Changing a Minibinder for a CBS Domain-Containing Protein, One Variant at a Time

The target is a CBS domain-containing protein from Haloferacales.

Target sequence: MQQERTAVTRLMTSGVLTVTAETAVEDAAKLFLSEDVGSVVVVDEDDKPIGMFTNTDLAAFVAEGGSGGETAVSEYMTERVVAIGSQDSVRDAAAKMIIHGIHHLPVTDDHGSVVGMLSTMDLTSHFSYSGGSDMI

Starting binder sequence: SEREKRRRVERRYRPELRRLRRRGLSERNARPILFRVLAIRELGFPALADEMAEELIREVAAQGDPDAFDLSDSEVFTREFDRFLAELDRRAAQ

Backbone model:
Amino acid sequence: MQQERTAVTRLMTSGVLTVTAETAVEDAAKLFLSEDVGSVVVVDEDDKPIGMFTNTDLAAFVAEGGSGGETAVSEYMTERVVAIGSQDSVRDAAAKMIIHGIHHLPVTDDHGSVVGMLSTMDLTSHFSYSGGSDMI
Amino acid sequence: SEREKRRRVERRYRPELRRLRRRGLSERNARPILFRVLAIRELGFPALADEMAEELIREVAAQGDPDAFDLSDSEVFTREFDRFLAELDRRAAQ
Repeated sequence: MQQERTAVTRLMTSGVLTVTAETAVEDAAKLFLSEDVGSVVVVDEDDKPIGMFTNTDLAAFVAEGGSGGETAVSEYMTERVVAIGSQDSVRDAAAKMIIHGIHHLPVTDDHGSVVGMLSTMDLTSHFSYSGGSDMI
Repeated sequence: SEREKRRRVERRYRPELRRLRRRGLSERNARPILFRVLAIRELGFPALADEMAEELIREVAAQGDPDAFDLSDSEVFTREFDRFLAELDRRAAQ
């Protein structure tokens, strides 16, 4: 009950969609449609994050004339994922979002495996402290 | 390509980016500033988001060459970020 740092795991969305580096761009695009998401985390064989593949990356693939099911997401993904640890505080997550100018953070466990996703929206209600702010 | 990625982001946030460019920000500076300001706003700190935007616009205007501005070296950004952290800590203590 004491106000220790709230851990990211309490607010994150678990079950984030992941793909492997070898996943075809076309298959990732199908996931965007079927799961109604705009991004996936690219992971290695130990579920460690190695990249992000987004609608923006898909658009780059299309604009460069990409076709077929042979091109892997690793060729177009954003590397060097900025992530947050599951036991890190939501304060630290908010700070990372602002410093890096990002609105979504993959969440990793103590082994570095992706276990969820945290967004600015997930944090918004946590930082609200009274109904008075909702009256505006 | 990175150029194409920038163009898609430009289209999605065109009204906000256009407003910032009319305030004197270059294309190089408008997007990094916008994304930090939007993140603060989405986290529930709209007044601080507005303050950060206004202070950074003022800093860029003071540079003489708006493309010389680098957000990573901005003392104004650091000061506004520290204000955000202080307010965030204040709300968490309640």

Every structure and every outcome described here is a computational prediction, and none comes from a laboratory measurement.

The first variant carries two mutations in the binder, Pro32 to Asn and Arg91 to Lys. It is far less likely to bind than the parent, by the model, and the parent is kept. Pro32, on helix 2, has no steady target contact before or after. Arg91, on helix 4, hydrogen-bonds to the backbone of the target's Phe127 and lies against its Tyr129; Lys91 only grazes Gly132. Lysine keeps the positive charge but has fewer hydrogen-bonding groups, which may explain part of the loss. The pose also shifts, costing Leu43 and Phe45 their contacts with Phe127.

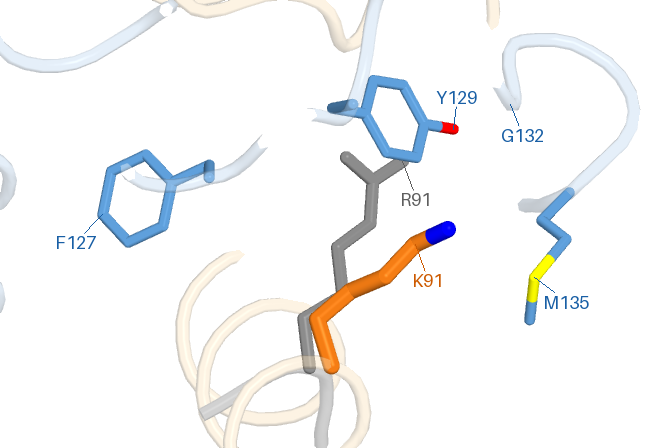
Binder Arg91 to Lys, with target residues Phe127, Tyr129 and Gly132; the old side chain is gray, the new one orange and the target's residues blue. In every panel, a dashed line is a polar contact in that particular model; only those that persist from model to model count as bonds in the text.

The next variant combines Arg8 to Glu on helix 1 with Asp89 to Glu on helix 4. It scores far below the parent and is dropped. In the parent, Asp89 forms a salt bridge with the target's Arg91, while Arg8 touches nothing steadily. The model cannot place this variant with confidence, so its new contacts cannot be read. Glutamate has the same charge as aspartate but is longer, and that extra length may not suit this spot.

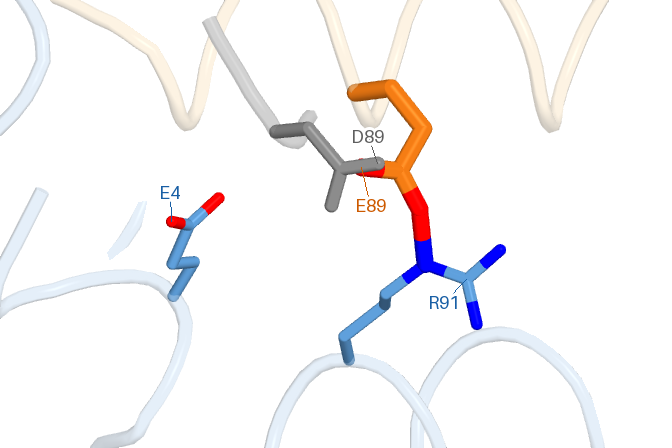
Binder Asp89 to Glu, with target residues Glu4 and Arg91.

Leu85 to Phe and Arg91 to Ala, both on helix 4, come next. The modelled interaction gets much weaker, and the parent stays. Phe85 makes more contact than Leu85 did, resting on the target's Arg91, Ala94 and Ala95. Ala91, however, has no steady contact where the binder's arginine had a hydrogen bond. Alanine's small, nonpolar side chain cannot replace that bond, a likely part of the cost, though the two mutations are not separated.

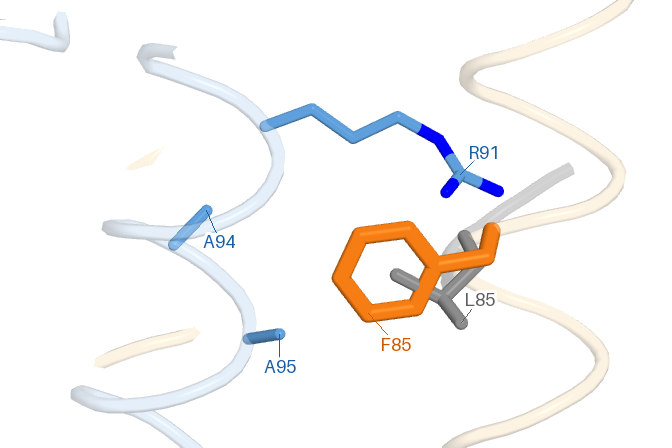
Binder Leu85 to Phe, with target residues Arg91, Ala94 and Ala95.

Lys5 to Arg is then paired with Arg8 to Glu, both on helix 1. The score is about level with the parent's, and the pair is not carried forward. Arg5 gains contact with the target's Met121 in a shifted pose, and Glu8 remains free of steady contacts. Since Arg8 to Glu is tolerated in this pairing, it seems less likely to be the main fault in the earlier variant that also changed Asp89.

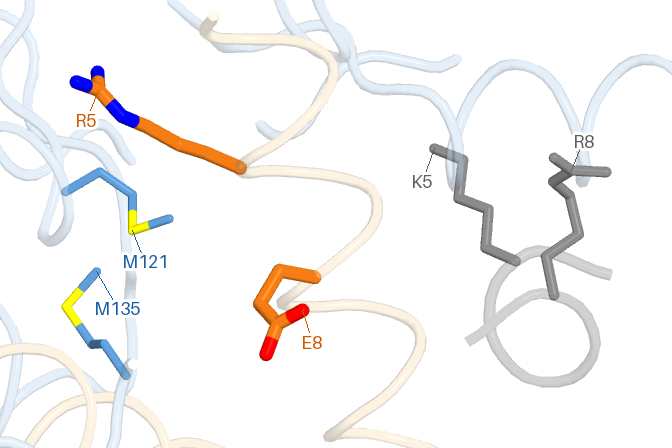
Binder Lys5 to Arg and Arg8 to Glu, with the old binder laid onto the new pose and target residues Met121 and Met135.

Two more helix 4 positions change together: Phe77 to Leu and Ala92 to Leu. This variant is inferior to the parent by the score and is set aside. Phe77 sits against the target's Ile98, and Leu77 loses that contact. Leu92 gains several, with Gln3, Glu4, Arg91 and Phe127, but the pose moves and the binder's Arg91 loses its hydrogen bond to the backbone of Phe127. The added bulk at position 92 may be what disturbs the fit.

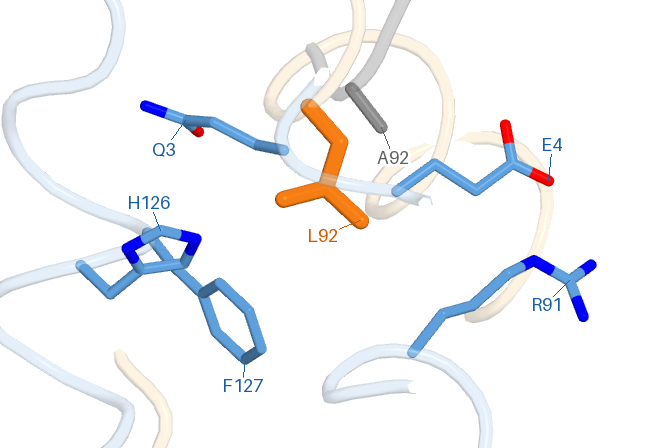
Binder Ala92 to Leu, with target residues Gln3, Glu4, Arg91, His126 and Phe127.

On helix 2, the mutations are Ala39 to Leu and Glu42 to His. The variant is predicted to bind far less well, so the parent is retained. Ala39 rests on the target's His103, and Glu42 hydrogen-bonds to His103 and Thr120. No trustworthy placement is predicted afterwards. Histidine lacks glutamate's negative charge and leucine is bulkier than alanine; either change could be responsible.

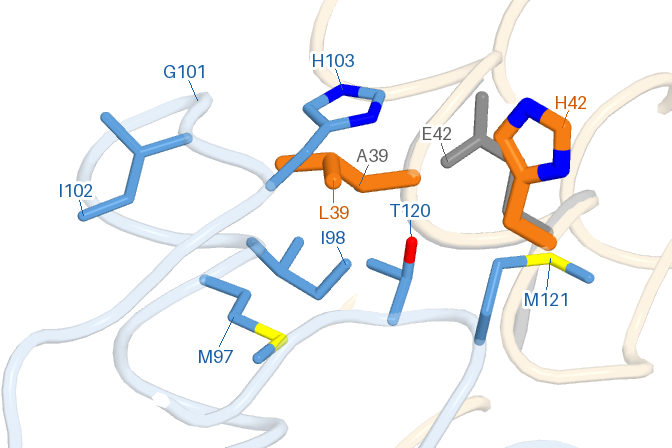
Binder Ala39 to Leu and Glu42 to His, with the variant laid onto the earlier design's pose and target residues Ile98, Gly101, His103 and Thr120.

Lys5 to Arg returns, now with Phe35 to Ala on helix 2. The variant scores above the parent and becomes the new parent, so both mutations are carried forward. Phe35 had a backbone hydrogen bond to the target's His103; Ala35 instead rests on Gly101. Arg5 has no steady contact here. The binder's Arg91 loses its hydrogen bond to Phe127, yet the score rises. The smaller side chain at position 35 may allow a better overall placement, but the contacts do not settle the reason.

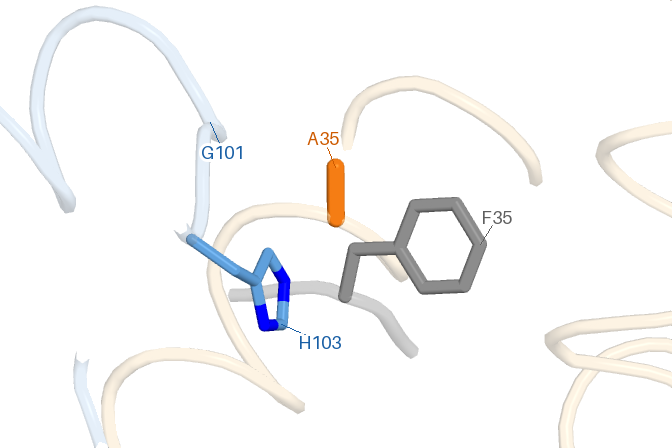
Binder Phe35 to Ala, with target residues Gly101 and His103.

From this parent, Leu88 is changed to Gln and Gln94 to Asn. The result is far inferior by the score, and neither mutation is kept. Leu88, on helix 4, lies against the target's Arg91 and Phe127, while Gln94, in a loop, meets Ser130 only lightly. The model has no dependable pose for the variant. A polar amide is a poor replacement for a greasy side chain beside phenylalanine, which may account for much of the drop.

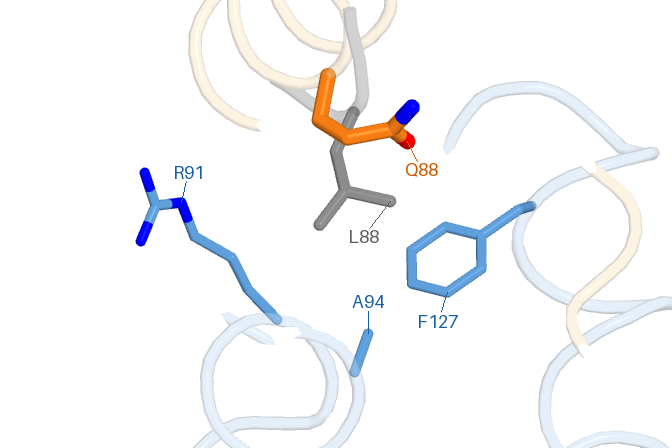
Binder Leu88 to Gln, with the variant laid onto the earlier design's pose and target residues Arg91, Ala94 and Phe127.

Glu4 to Arg on helix 1 is combined with Arg36 to Pro on helix 2. Predicted binding is greatly diminished, and the parent stands. Glu4 has no steady contact, whereas Arg36 hydrogen-bonds to the backbone of the target's Ile98 and Ile99 and lies along Ile98, His100 and Gly101. The variant's pose is too uncertain to interpret. Proline cannot make arginine's hydrogen bonds and tends to disrupt helices, a plausible double penalty.

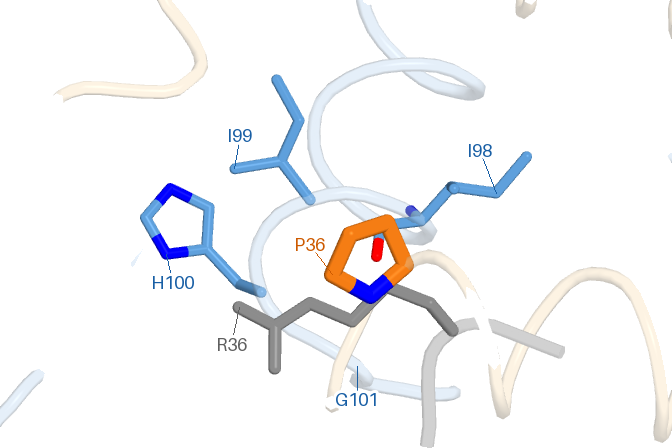
Binder Arg36 to Pro, with target residues Ile98, Ile99, His100 and Gly101.

Arg8 to Met and Leu85 to Ala follow. This variant, too, is far less likely to bind, by the model, and is rejected. Arg8 is away from any steady contact, while Leu85 rests on the target's Ala95. The new pose is unreliable. Alanine offers less nonpolar surface than leucine, which may weaken this part of helix 4, but the mutation is not tested alone.

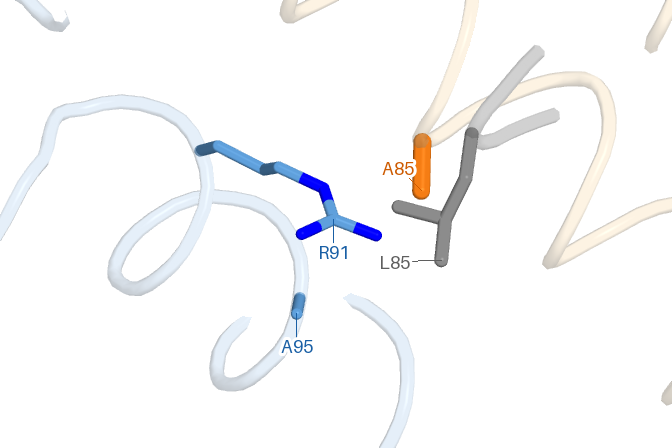
Binder Leu85 to Ala, with target residues Arg91 and Ala95.

Glu4 to Asp is tried with Ile40 to Val. The score hardly moves, and the parent is kept. Position 4 stays out of contact, and Val40, on helix 2, still lies against the target's Ile98 as Ile40 did. Valine is only slightly smaller and equally nonpolar, consistent with so little change.

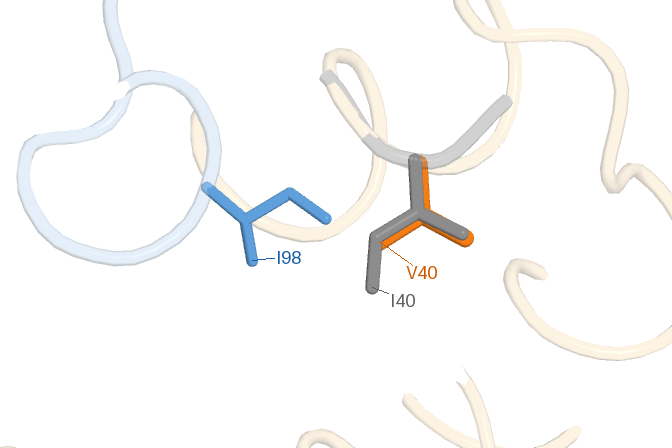
Binder Ile40 to Val, with target residue Ile98.

Arg36 to Glu and Arg91 to Tyr are introduced together. The variant falls far below the parent and is discarded. Arg36 holds the backbone of the target's Ile98 and Ile99; the binder's Arg91 now has only light contacts with Phe127, Ser130 and Gly131. The model gives no reliable new arrangement. Glutamate reverses the charge at position 36 and tyrosine removes it at 91, so either or both may be at fault.

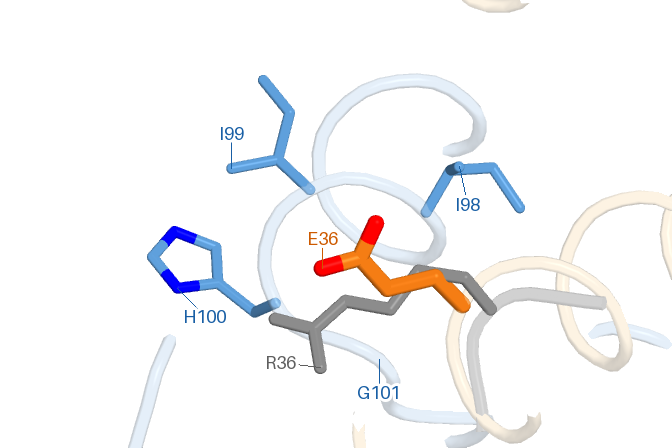
Binder Arg36 to Glu, with the variant laid onto the earlier design's pose and target residues Ile98, Ile99, His100 and Gly101.

Leu43 to Phe is paired with Gln94 to Asn. The modelled interaction gets weaker, and the parent remains. Phe43, on helix 2, keeps leucine's contacts with the target's Ala94, Ile98, Thr120 and Leu123 and adds Phe127. Elsewhere, Ala39 loses its contact with His103 and Glu42 its hydrogen bond to that residue. The larger ring may fit only by displacing its neighbors.

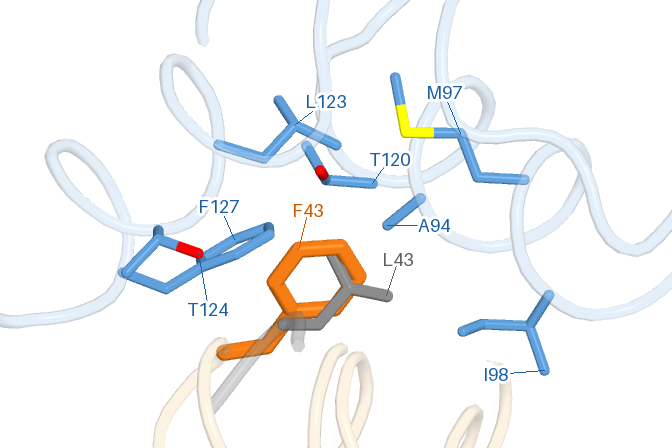
Binder Leu43 to Phe, with target residues Ala94, Ile98, Thr120, Leu123 and Phe127.

Leu48 to Ile on helix 3 comes with Ala86 to Asp on helix 4. The variant is superior to the parent by the score and replaces it, with both mutations carried forward. Position 48 has no steady contact in either design. Asp86 forms a salt bridge with the target's Arg91, and in the shifted pose the binder's Asp82 does the same, while Arg5 gains a hydrogen bond to His103. Opposite charges meeting at Arg91 are a likely source of the gain, although the pair is not separated.

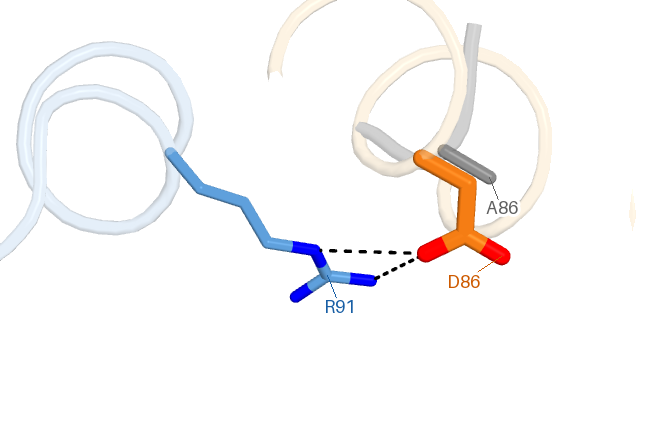
Binder Ala86 to Asp, with the old binder laid onto the new pose and target residue Arg91.

Arg5 to Tyr and Leu88 to Ile are tested on this new parent. They are predicted to diminish binding, and neither is kept. Arg5 hydrogen-bonds to His103 and to the backbone of Gly101; Tyr5 retains only contact with His103. Ile88 still meets Phe127 but gives up Val90 and Ala94. The salt bridges from Asp82 and Asp86 to the target's Arg91 also disappear. Losing arginine's charge and hydrogen bonds probably hurts, but the share due to each mutation is unknown.

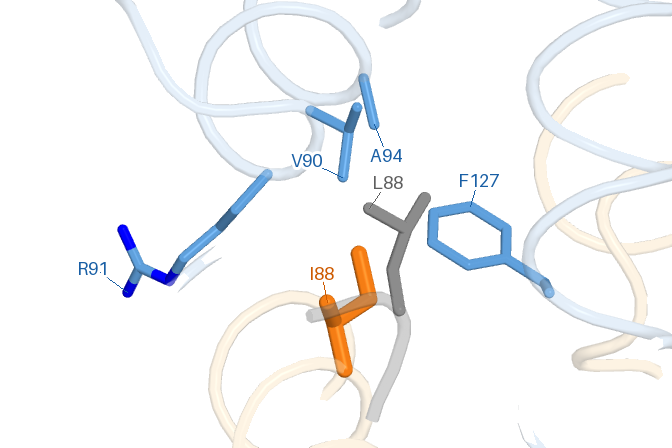
Binder Leu88 to Ile, with target residues Val90, Arg91, Ala94 and Phe127.

Arg31 to Phe and Ile40 to Leu, both on helix 2, are also made together. The variant is less likely to bind than the parent, by the model, and is not adopted. Phe31 makes no steady contact, and Leu40 still lies against the target's Ile98. The pose shifts, however, and Arg5 loses its hydrogen bond to His103 and Asp82 its salt bridge. Leucine's different shape may contribute, but contact at position 40 alone does not explain the result.

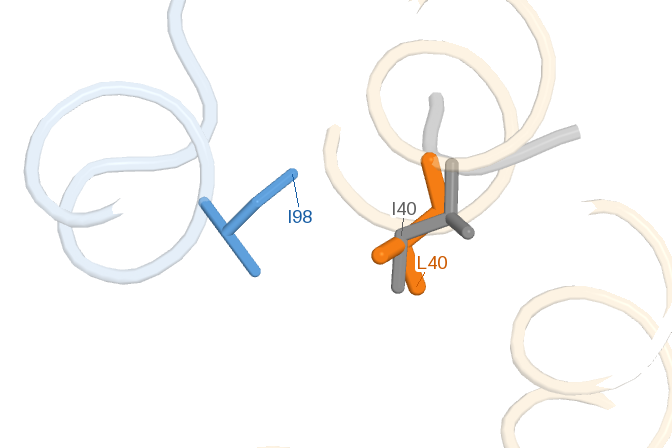
Binder Ile40 to Leu, with target residue Ile98.

The best design overall therefore carries Lys5 to Arg, Phe35 to Ala, Leu48 to Ile and Ala86 to Asp, and it scores far above the starting binder.

Final binder sequence: SERERRRRVERRYRPELRRLRRRGLSERNARPILARVLAIRELGFPAIADEMAEELIREVAAQGDPDAFDLSDSEVFTREFDRFLDELDRRAAQ

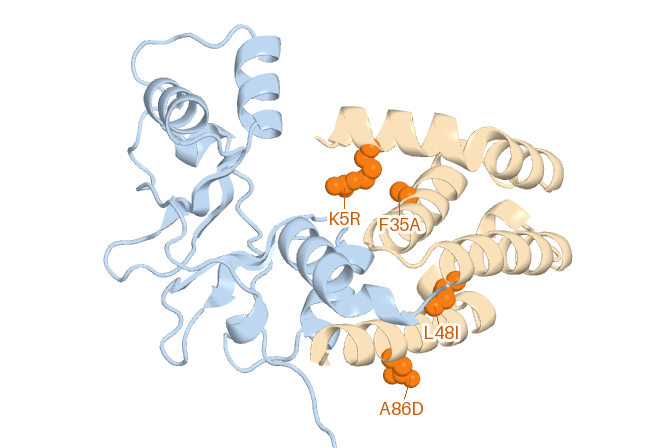
The whole final complex, with the target pale blue, the binder pale orange and the side chains that differ from the start shown as orange spheres.

The predictions favor a binder that meets this target mainly through helices 2 and 4, with help from position 5. Nonpolar side chains suit the surface around the target's Ile98, Ala94, Ala95 and Phe127: leucine at 43, 85 and 88, and isoleucine or valine at 40. The replacements tried at 43, 85 and 88 all score lower, whether larger, smaller, polar or merely reshaped, though always alongside a second mutation. Arginine is favored at 36, where it reaches the target's backbone, and at 91, where lysine, alanine and tyrosine all appear in much poorer variants. Arginine at 5 seems useful once the pose lets it reach His103 and Gly101.

The target's Arg91 calls for acidic partners, with aspartate at 82 and 86 in the final design. Aspartate at 89 is also favored over glutamate, though that test included another mutation. What to avoid is proline or a negative charge at 36, a polar side chain at 88, and added bulk at 39 or 92, the last two with less certainty. Binder Glu87 lies near the target's Asp134, a repulsive pairing that remains untested. Finally, extra contacts alone are a poor guide: several variants gain them locally and still score lower when the pose shifts.